The target is a phage-related protein: MAQTRQILEANDNVTDTLREAMSHVPPHLAAGVAQKFTALFEMYEEGHDWKVPAQCNVEGDLEARRKFYALKVKQVRCYGWYYRGNFVISHYIYKKQQKLSKADTRAVQENYRAWLQTIGEENE

The starting nanobody, numbered sequentially like the target, was: EVQLVESGGGLVEAGGSLRLSCVASGLIIKYLSMAWFRQVPGQEREFVSHITAKGGDTYYADSVKGRFTISRDNAKNAMYLQMNELKPDDTAVYYCAADLAFQALLIGPSDYMFWGQGTQVTVSS

Co-folded model of the target and the binder:
């Protein structure tokens, strides 16, 4: 593993979006969803790529030639983008239908733009 | 199956020490915010200490600061609370709690999704 991989959060609101998404998960399934996300995070940070499309898939555009992705566990989606080998979490949703809404796409794009400003002002 | 199991409680004289352990199964604690709470019968659960997932920052209630140390061992999938200079007021059931949150300071009981069954700590005068 020559390159360090990290799971990062784009902003301070990610935790709140996870709680909202998890509130829709049947209580008897909630532990399994959390278990799977921790396993997927470990898998990535240990240098293993997520399986496409079962674990992760491209979901839309951040801007021209830049994609965003969903990490998938049951109906919970963890949206984010790759940056220098890291995966940066935008937010979570509970997906009631298969196709991502235009509002959900705009939310990812807004979080990406805000995040770019944050990293442009700090040493990496 | 997801479980948090506390151990290490018991009876100890004031001024003594105990070390609590919380072993997780079904969850990988490296990616979890974890905390200790305590409860005296008839009262609400009280925040004791918190350790974040990323960064590993630690936080303590004022009543235990300087006497208690929270830590984790991700390889053993376990969290610990070293309790020194114990006082009768520390007598309570101690609970391990966890939530899938990386960097947020989580001090309320409602912030945590997973809870252990508790371990009794009794400090005699």
């Amino acid at each position: 593993m020559a390159q360090t991989r990290q799971i990062l959060e784009a902003n301070d609101n990610v935790t709140d979006t996870l709680r909202e998404a998890m509130s829709h998960v049947p209580p008897h399934l909630a532990a399994g969803v959390a278990q799977k996300f921790t396993a997927l995070f470990e898998m990535y940070e240990e240098g293993h790529d997520w399986k496409v499309p079962a674990q992760c898939n491209v979901e839309g555009d951040l801007e021209a030639r830049r994609k965003f992705y969903a990490l998938k566990v049951k109906q919970v989606r963890c949206y984010g983008w790759y940056y220098r080998g890291n995966f940066v979490i935008s937010h979570y949703i509970y997906k009631k239908q298969q196709k991502l809404s235009k509002a959900d796409t705009r939310a990812v794009q807004e979080n990406y733009r805000a995040w770019l400003q944050t990293i442009g002002e700090e040493n990496e | 199956e997801v479980q948090l199991v506390e151990s290490g409680g018991g009876l100890v004289e004031a001024g003594g020490s105990l070390r609590l352990s919380c072993v997780a199964s079904g969850l990988i604690i490296k990616y979890l915010s974890m905390a200790w709470f305590r409860q005296v019968p008839g009262q609400e659960r009280e925040f004791v200490s918190h350790i974040t997932a990323k960064g590993g920052d630690t936080y303590y209630a004022d009543s235990v600061k300087g006497r208690f140390t929270i830590s984790r061992d991700n390889a053993k999938n376990a969290m610990y609370l070293q309790m020194n200079e114990l006082k009768p007021d520390d007598t309570a059931v101690y609970y391990c709690a966890a939530d899938l949150a990386f960097q947020a300071l989580l001090i309320g009981p409602s912030d945590y999704m997973f809870w252990g069954q508790g371990t009794q700590v009794t400090v005699s005068s």

All structures and binding effects described here were predicted by computation, and none was measured.

## Mutant 1: L32K+L106V

The double swap L32K+L106V ranked far worse than the starting design, which remained the reference. In the binder's CDR1, Leu32 had rested against target Thr38, while Leu106 in CDR3 only grazed target Arg19. The mutant could not be placed reliably on the target, so its contacts were unknown. Putting a charged lysine into a packed position was a plausible cause, though neither swap was tried alone.

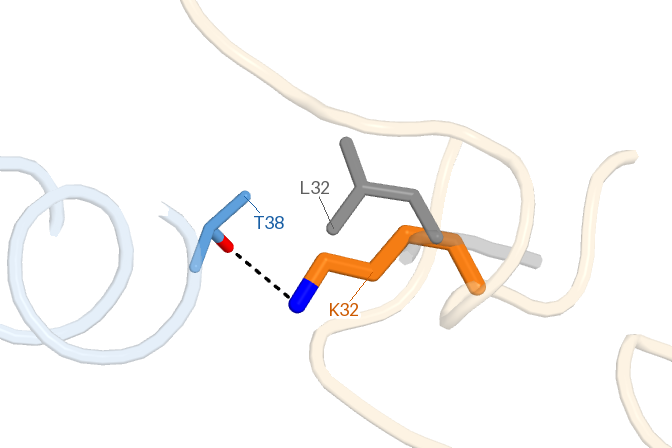
The L32K swap beside target Thr38, with the old side chain in gray, the new one in orange and the target in blue. The close-ups each come from a single predicted structure, whose polar contacts are dashed; a bond that most other predictions lack is treated as absent in the text.

## Mutant 2: F102K

F102K, in CDR3, was predicted to be harmful and was dropped. The binder's Phe102 had lain against target Ile7 and Glu9 on a strand and Phe41 on a helix. No dependable binding geometry emerged for the lysine version. Although lysine might have paired with Glu9, the result suggested that nonpolar packing mattered more here.

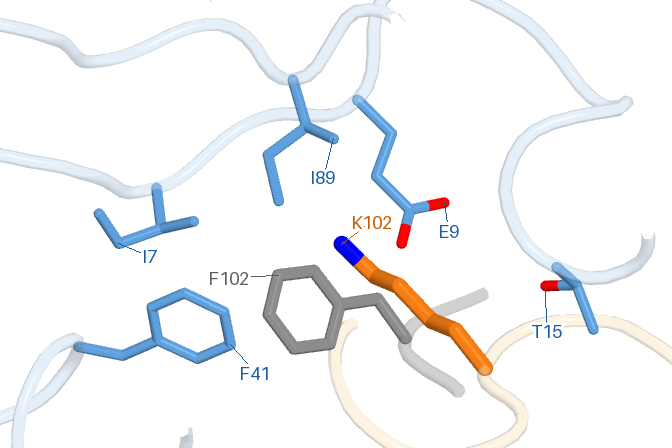
F102K among target Ile7, Glu9, Thr15, Phe41 and Ile89.

## Mutant 3: F102Y+M113F

With F102Y+M113F, the nanobody was predicted to bind more weakly, and the reference stood. One swap added a hydroxyl to the ring facing target Ile7, Glu9 and Phe41. The other put a rigid ring where the flexible CDR3 residue Met113 had met target Met22. Either larger side chain might have crowded the interface, but the modelled complex was too uncertain to tell.

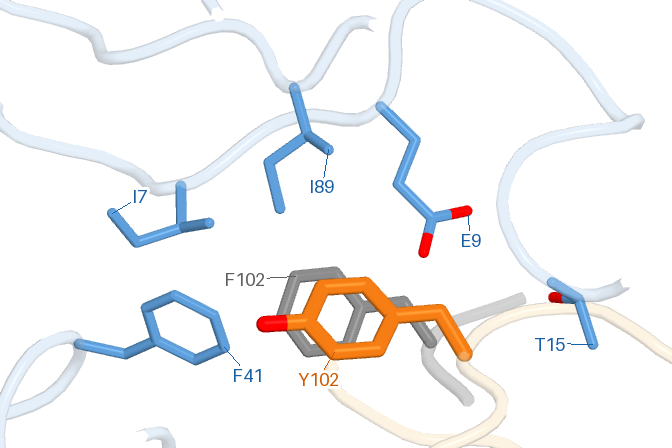
F102Y with target Ile7, Glu9, Thr15, Phe41 and Ile89.

## Mutant 4: I28R

The CDR1 swap I28R ranked worse and was not kept. Binder Ile28 had packed against target Thr38 and Glu42, with its backbone hydrogen-bonded to Thr38. Arginine offered a charge complementary to Glu42, yet the prediction did not settle on a trustworthy arrangement. The compact, branched isoleucine probably fitted this helical surface better.

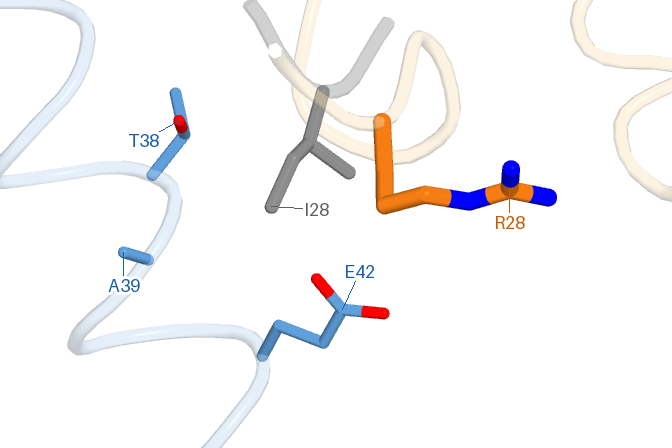
I28R near target Thr38, Ala39 and Glu42.

## Mutant 5: L27F+K30S

L27F+K30S was predicted to destabilize the complex severely, leaving the reference unchanged. In CDR1, Leu27 had contacted target Ala34 and Gln35, and Lys30 had formed a salt bridge with target Glu45. The mutant had no reliable placement, and this result alone could not separate the added bulk at binder position 27 from the lost charge at position 30.

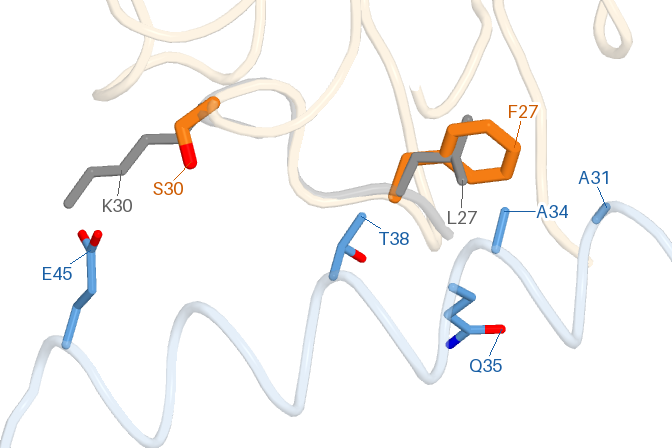
L27F+K30S alongside target Ala31, Ala34, Gln35, Thr38 and Glu45.

## Mutant 6: L27F

On its own, L27F was predicted to be harmless, ranking about level with the reference, and it was not adopted. The ring covered target Ala34 and Gln35 as leucine had, and binder Phe114 picked up a contact with target Ala30. This pointed to K30S as the main liability in the previous pair, probably because serine could not maintain the salt bridge.

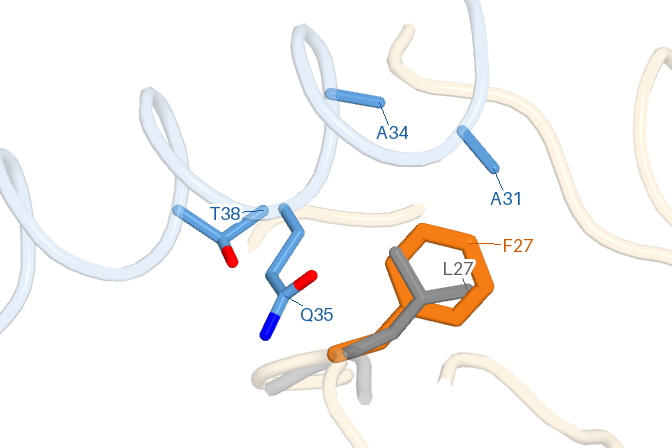
L27F facing target Ala31, Ala34, Gln35 and Thr38.

## Mutant 7: I28S+D111F

The pair I28S+D111F was computed to be unfavorable and was set aside. Serine shortened the side chain that had covered target Thr38 and Glu42. In CDR3, Asp111 had held target Arg19 through a salt bridge and a backbone hydrogen bond, and phenylalanine removed its charge. Either loss could have mattered, but there was no credible model of the new contacts.

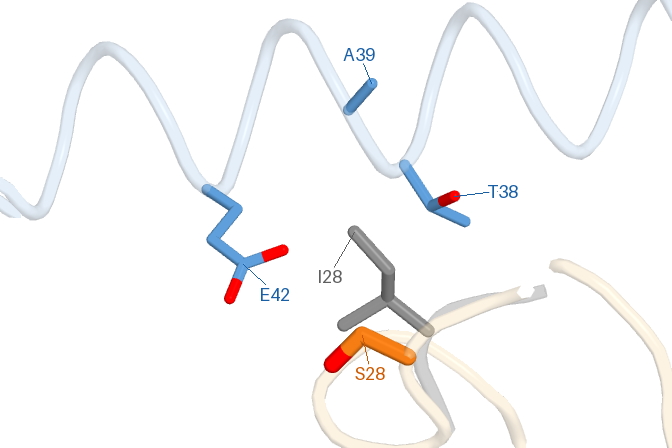
I28S next to target Thr38, Ala39 and Glu42.

## Mutant 8: F102L

F102L ranked better and became the new reference. Leucine gave up the contact with target Phe41 but lay along target Ile7, Leu8 and Glu9, making a backbone hydrogen bond to Glu9. Binder Gln103 also gained hydrogen bonds to Glu9, and binder Asp99 bonded to target Thr15, although the backbone bond from binder Ile28 to target Thr38 disappeared. A smaller side chain that was still hydrophobic seemed to let CDR3 settle against the target's strand.

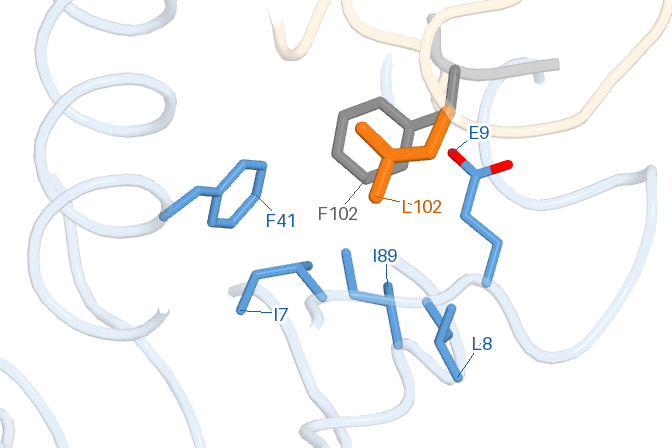
F102L among target Ile7, Leu8, Glu9, Phe41 and Ile89.

## Mutant 9: I28E+D111S

Added to the F102L reference, I28E+D111S was predicted to be very harmful and was discarded. Where binder Ile28 had packed against target Thr38 and Glu42, glutamate now brought a negative charge close to Glu42. Binder Ser111 retained the backbone hydrogen bond to target Arg19 but not the salt bridge. Binder Leu27 and Leu100 also lost contact with target Ala34 and Phe37, respectively. New repulsion and lost attraction probably both contributed.

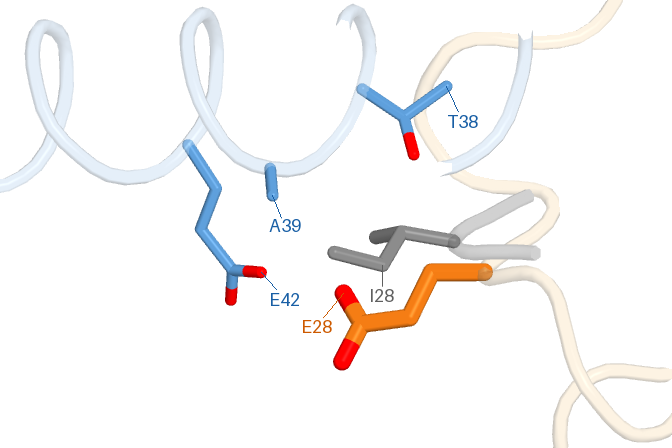
I28E beside target Thr38, Ala39 and Glu42.

## Mutant 10: L102N

The L102N mutant was predicted to bind far more weakly, so leucine stayed. Binder Leu102 had lined target Ile7, Leu8 and Glu9, whereas the asparagine version could not be positioned with confidence. Because asparagine is close to leucine in size but polar, the comparison suggested that this site needed hydrophobic character as well as modest bulk.

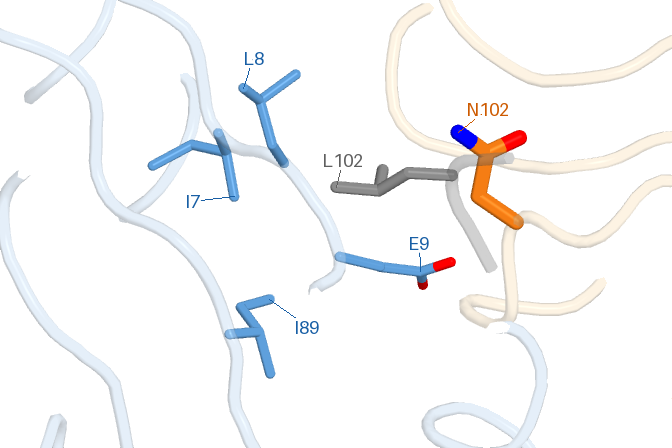
L102N laid onto the reference's pose, with target Ile7, Leu8, Glu9 and Ile89.

## Mutant 11: D111W

D111W ranked worse than the reference and was not carried forward. Binder Asp111 had sat near the like-charged target Asp16, but it also made the salt bridge and backbone hydrogen bond to target Arg19. Tryptophan replaced these with packing across target Thr15, Asp16 and Arg19. Binder Met113 reached target Ala30, while hydrogen bonds from binder Asp99 to Thr15 and from the backbone of binder Ser110 to Arg19 were lost. The added packing apparently did not repay the missing polar interactions.

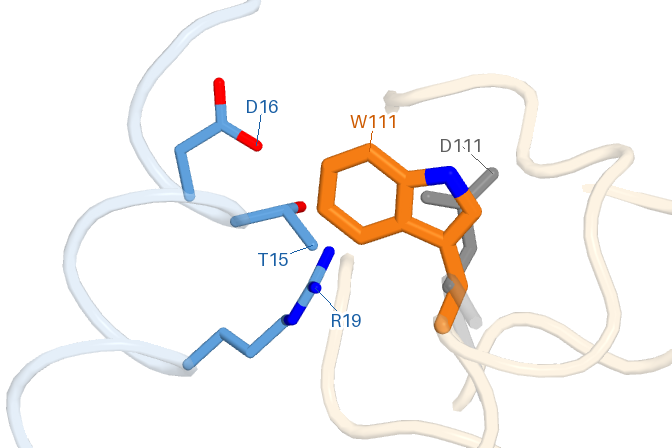
D111W with target Thr15, Asp16 and Arg19.

## Mutant 12: L27R

L27R was computed to be strongly unfavorable, and the reference was retained. Binder Leu27 had sat on target Ala34 and Gln35, and the arginine mutant yielded no convincing complex. Since phenylalanine had been tolerated here, charge beside the nonpolar Ala34 was a likelier problem than size alone.

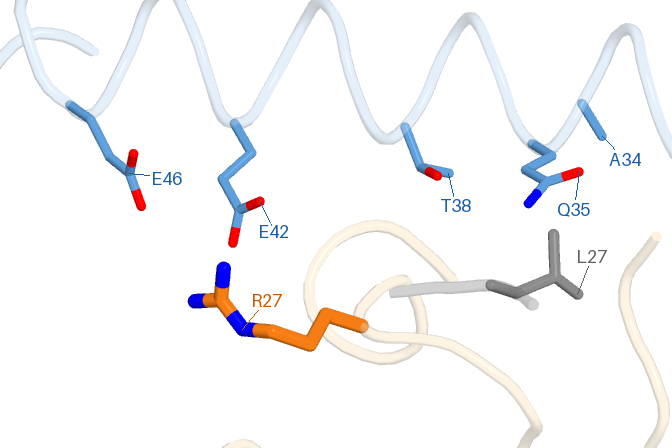
L27R superimposed on the reference's pose, with target Ala34, Gln35, Thr38, Glu42 and Glu46.

## Mutant 13: D99M

The CDR3 swap D99M was predicted to stabilize the complex and joined F102L in the reference. Binder Asp99 had formed a salt bridge with target Arg19 in the starting design, but after F102L it was hydrogen-bonded to target Thr15. Methionine exchanged that bond for packing against Thr15 and Leu18, probably a better match for the nonpolar part of this target helix. Elsewhere, binder Tyr31 gained a hydrogen bond to the backbone of target Glu42, and binder Asp111 no longer lay close to target Asp16.

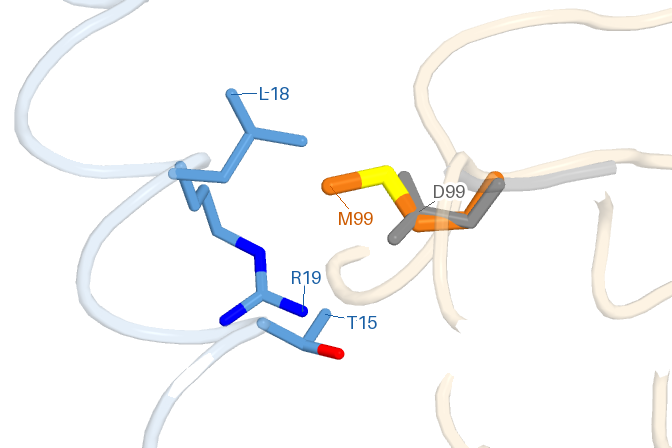
D99M near target Thr15, Leu18 and Arg19.

## Mutant 14: Q103N+G108R

Q103N+G108R was predicted to be helpful, and both CDR3 swaps entered the reference. Binder Gln103 had packed against target Glu9 and bonded to its backbone. The shorter asparagine instead hydrogen-bonded to the Glu9 side chain, while keeping the bond from its own backbone. Binder position 108 had no consistent target contact as either glycine or arginine.

Farther away, binder Lys54 gained a hydrogen bond to the backbone of target Ile7. Target Gln35 gained packing from binder Val2 but lost its bond to the backbone of binder Gly26. The contacts made Q103N easier to rationalize, but the gain could be assigned only to the pair.

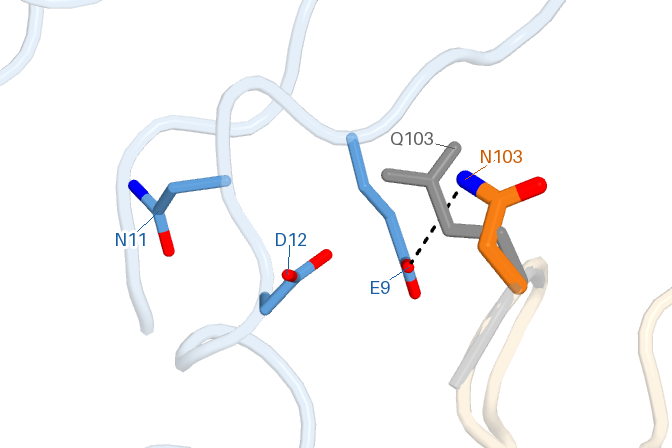
Q103N beside target Glu9, Asn11 and Asp12.

## Mutant 15: Y31T+S110W

Y31T+S110W ranked far worse and was rejected. In CDR1, Tyr31 had spanned target Thr38, Phe41, Glu42 and Glu45, hydrogen-bonding to both glutamates. Threonine reached only Thr38 and Glu42, without those bonds, and binder Val2, Leu27 and Ile28 also lost contacts along that helix.

In CDR3, Ser110 had only brushed target Arg19. Trp110 made a backbone hydrogen bond to it, but binder Arg108 now lay near the same positive charge. Losing the tyrosine seemed the likeliest cause, although the swaps were not separated.

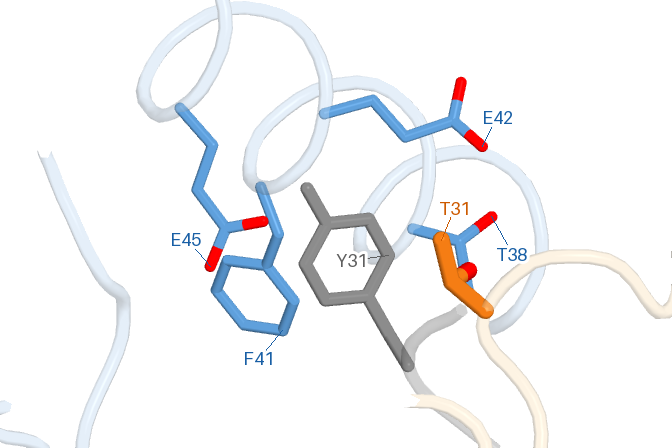
Y31T facing target Thr38, Phe41, Glu42 and Glu45.

## The final design

The best design was mutant 14, which carried D99M+F102L+Q103N+G108R. It ranked far better than the starting nanobody, and its interface was predicted with confidence.

Its sequence was: EVQLVESGGGLVEAGGSLRLSCVASGLIIKYLSMAWFRQVPGQEREFVSHITAKGGDTYYADSVKGRFTISRDNAKNAMYLQMNELKPDDTAVYYCAAMLALNALLIRPSDYMFWGQGTQVTVSS

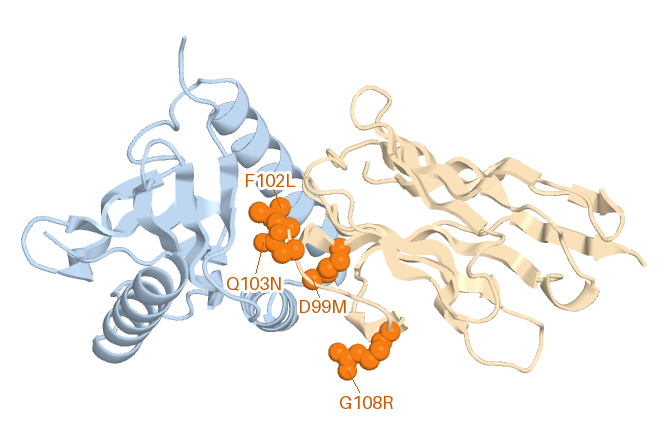
The whole final complex, with the target in pale blue, the binder in pale orange and the side chains of D99M+F102L+Q103N+G108R as orange spheres.

## What the predictions favored

Along the target strand from Ile7 to Glu9, the predictions favored a medium-sized hydrophobic residue at binder position 102, where leucine outranked phenylalanine. Next to it, Asn103 supplied hydrogen bonds to Glu9, though it was tested only with Arg108. The target helix from Thr15 to Met22 suited nonpolar packing from binder Met99, Leu100 and Met113, together with an acidic residue at binder position 111 to pair with target Arg19.

On the target's helical stretch from Ala31 to Glu45, the preferred binder had leucine or phenylalanine at position 27, isoleucine at 28 and tyrosine at 31. Binder Lys30 and Lys54 complemented its acidic end.

The predictions argued against lysine or asparagine at binder position 102, charged residues at 27 or 28, and trading the Asp111 salt bridge for bulk. Paired swaps suggested, less firmly, that it was also best to avoid removing the charge of binder Lys30, shrinking Tyr31 or placing a charge at position 32.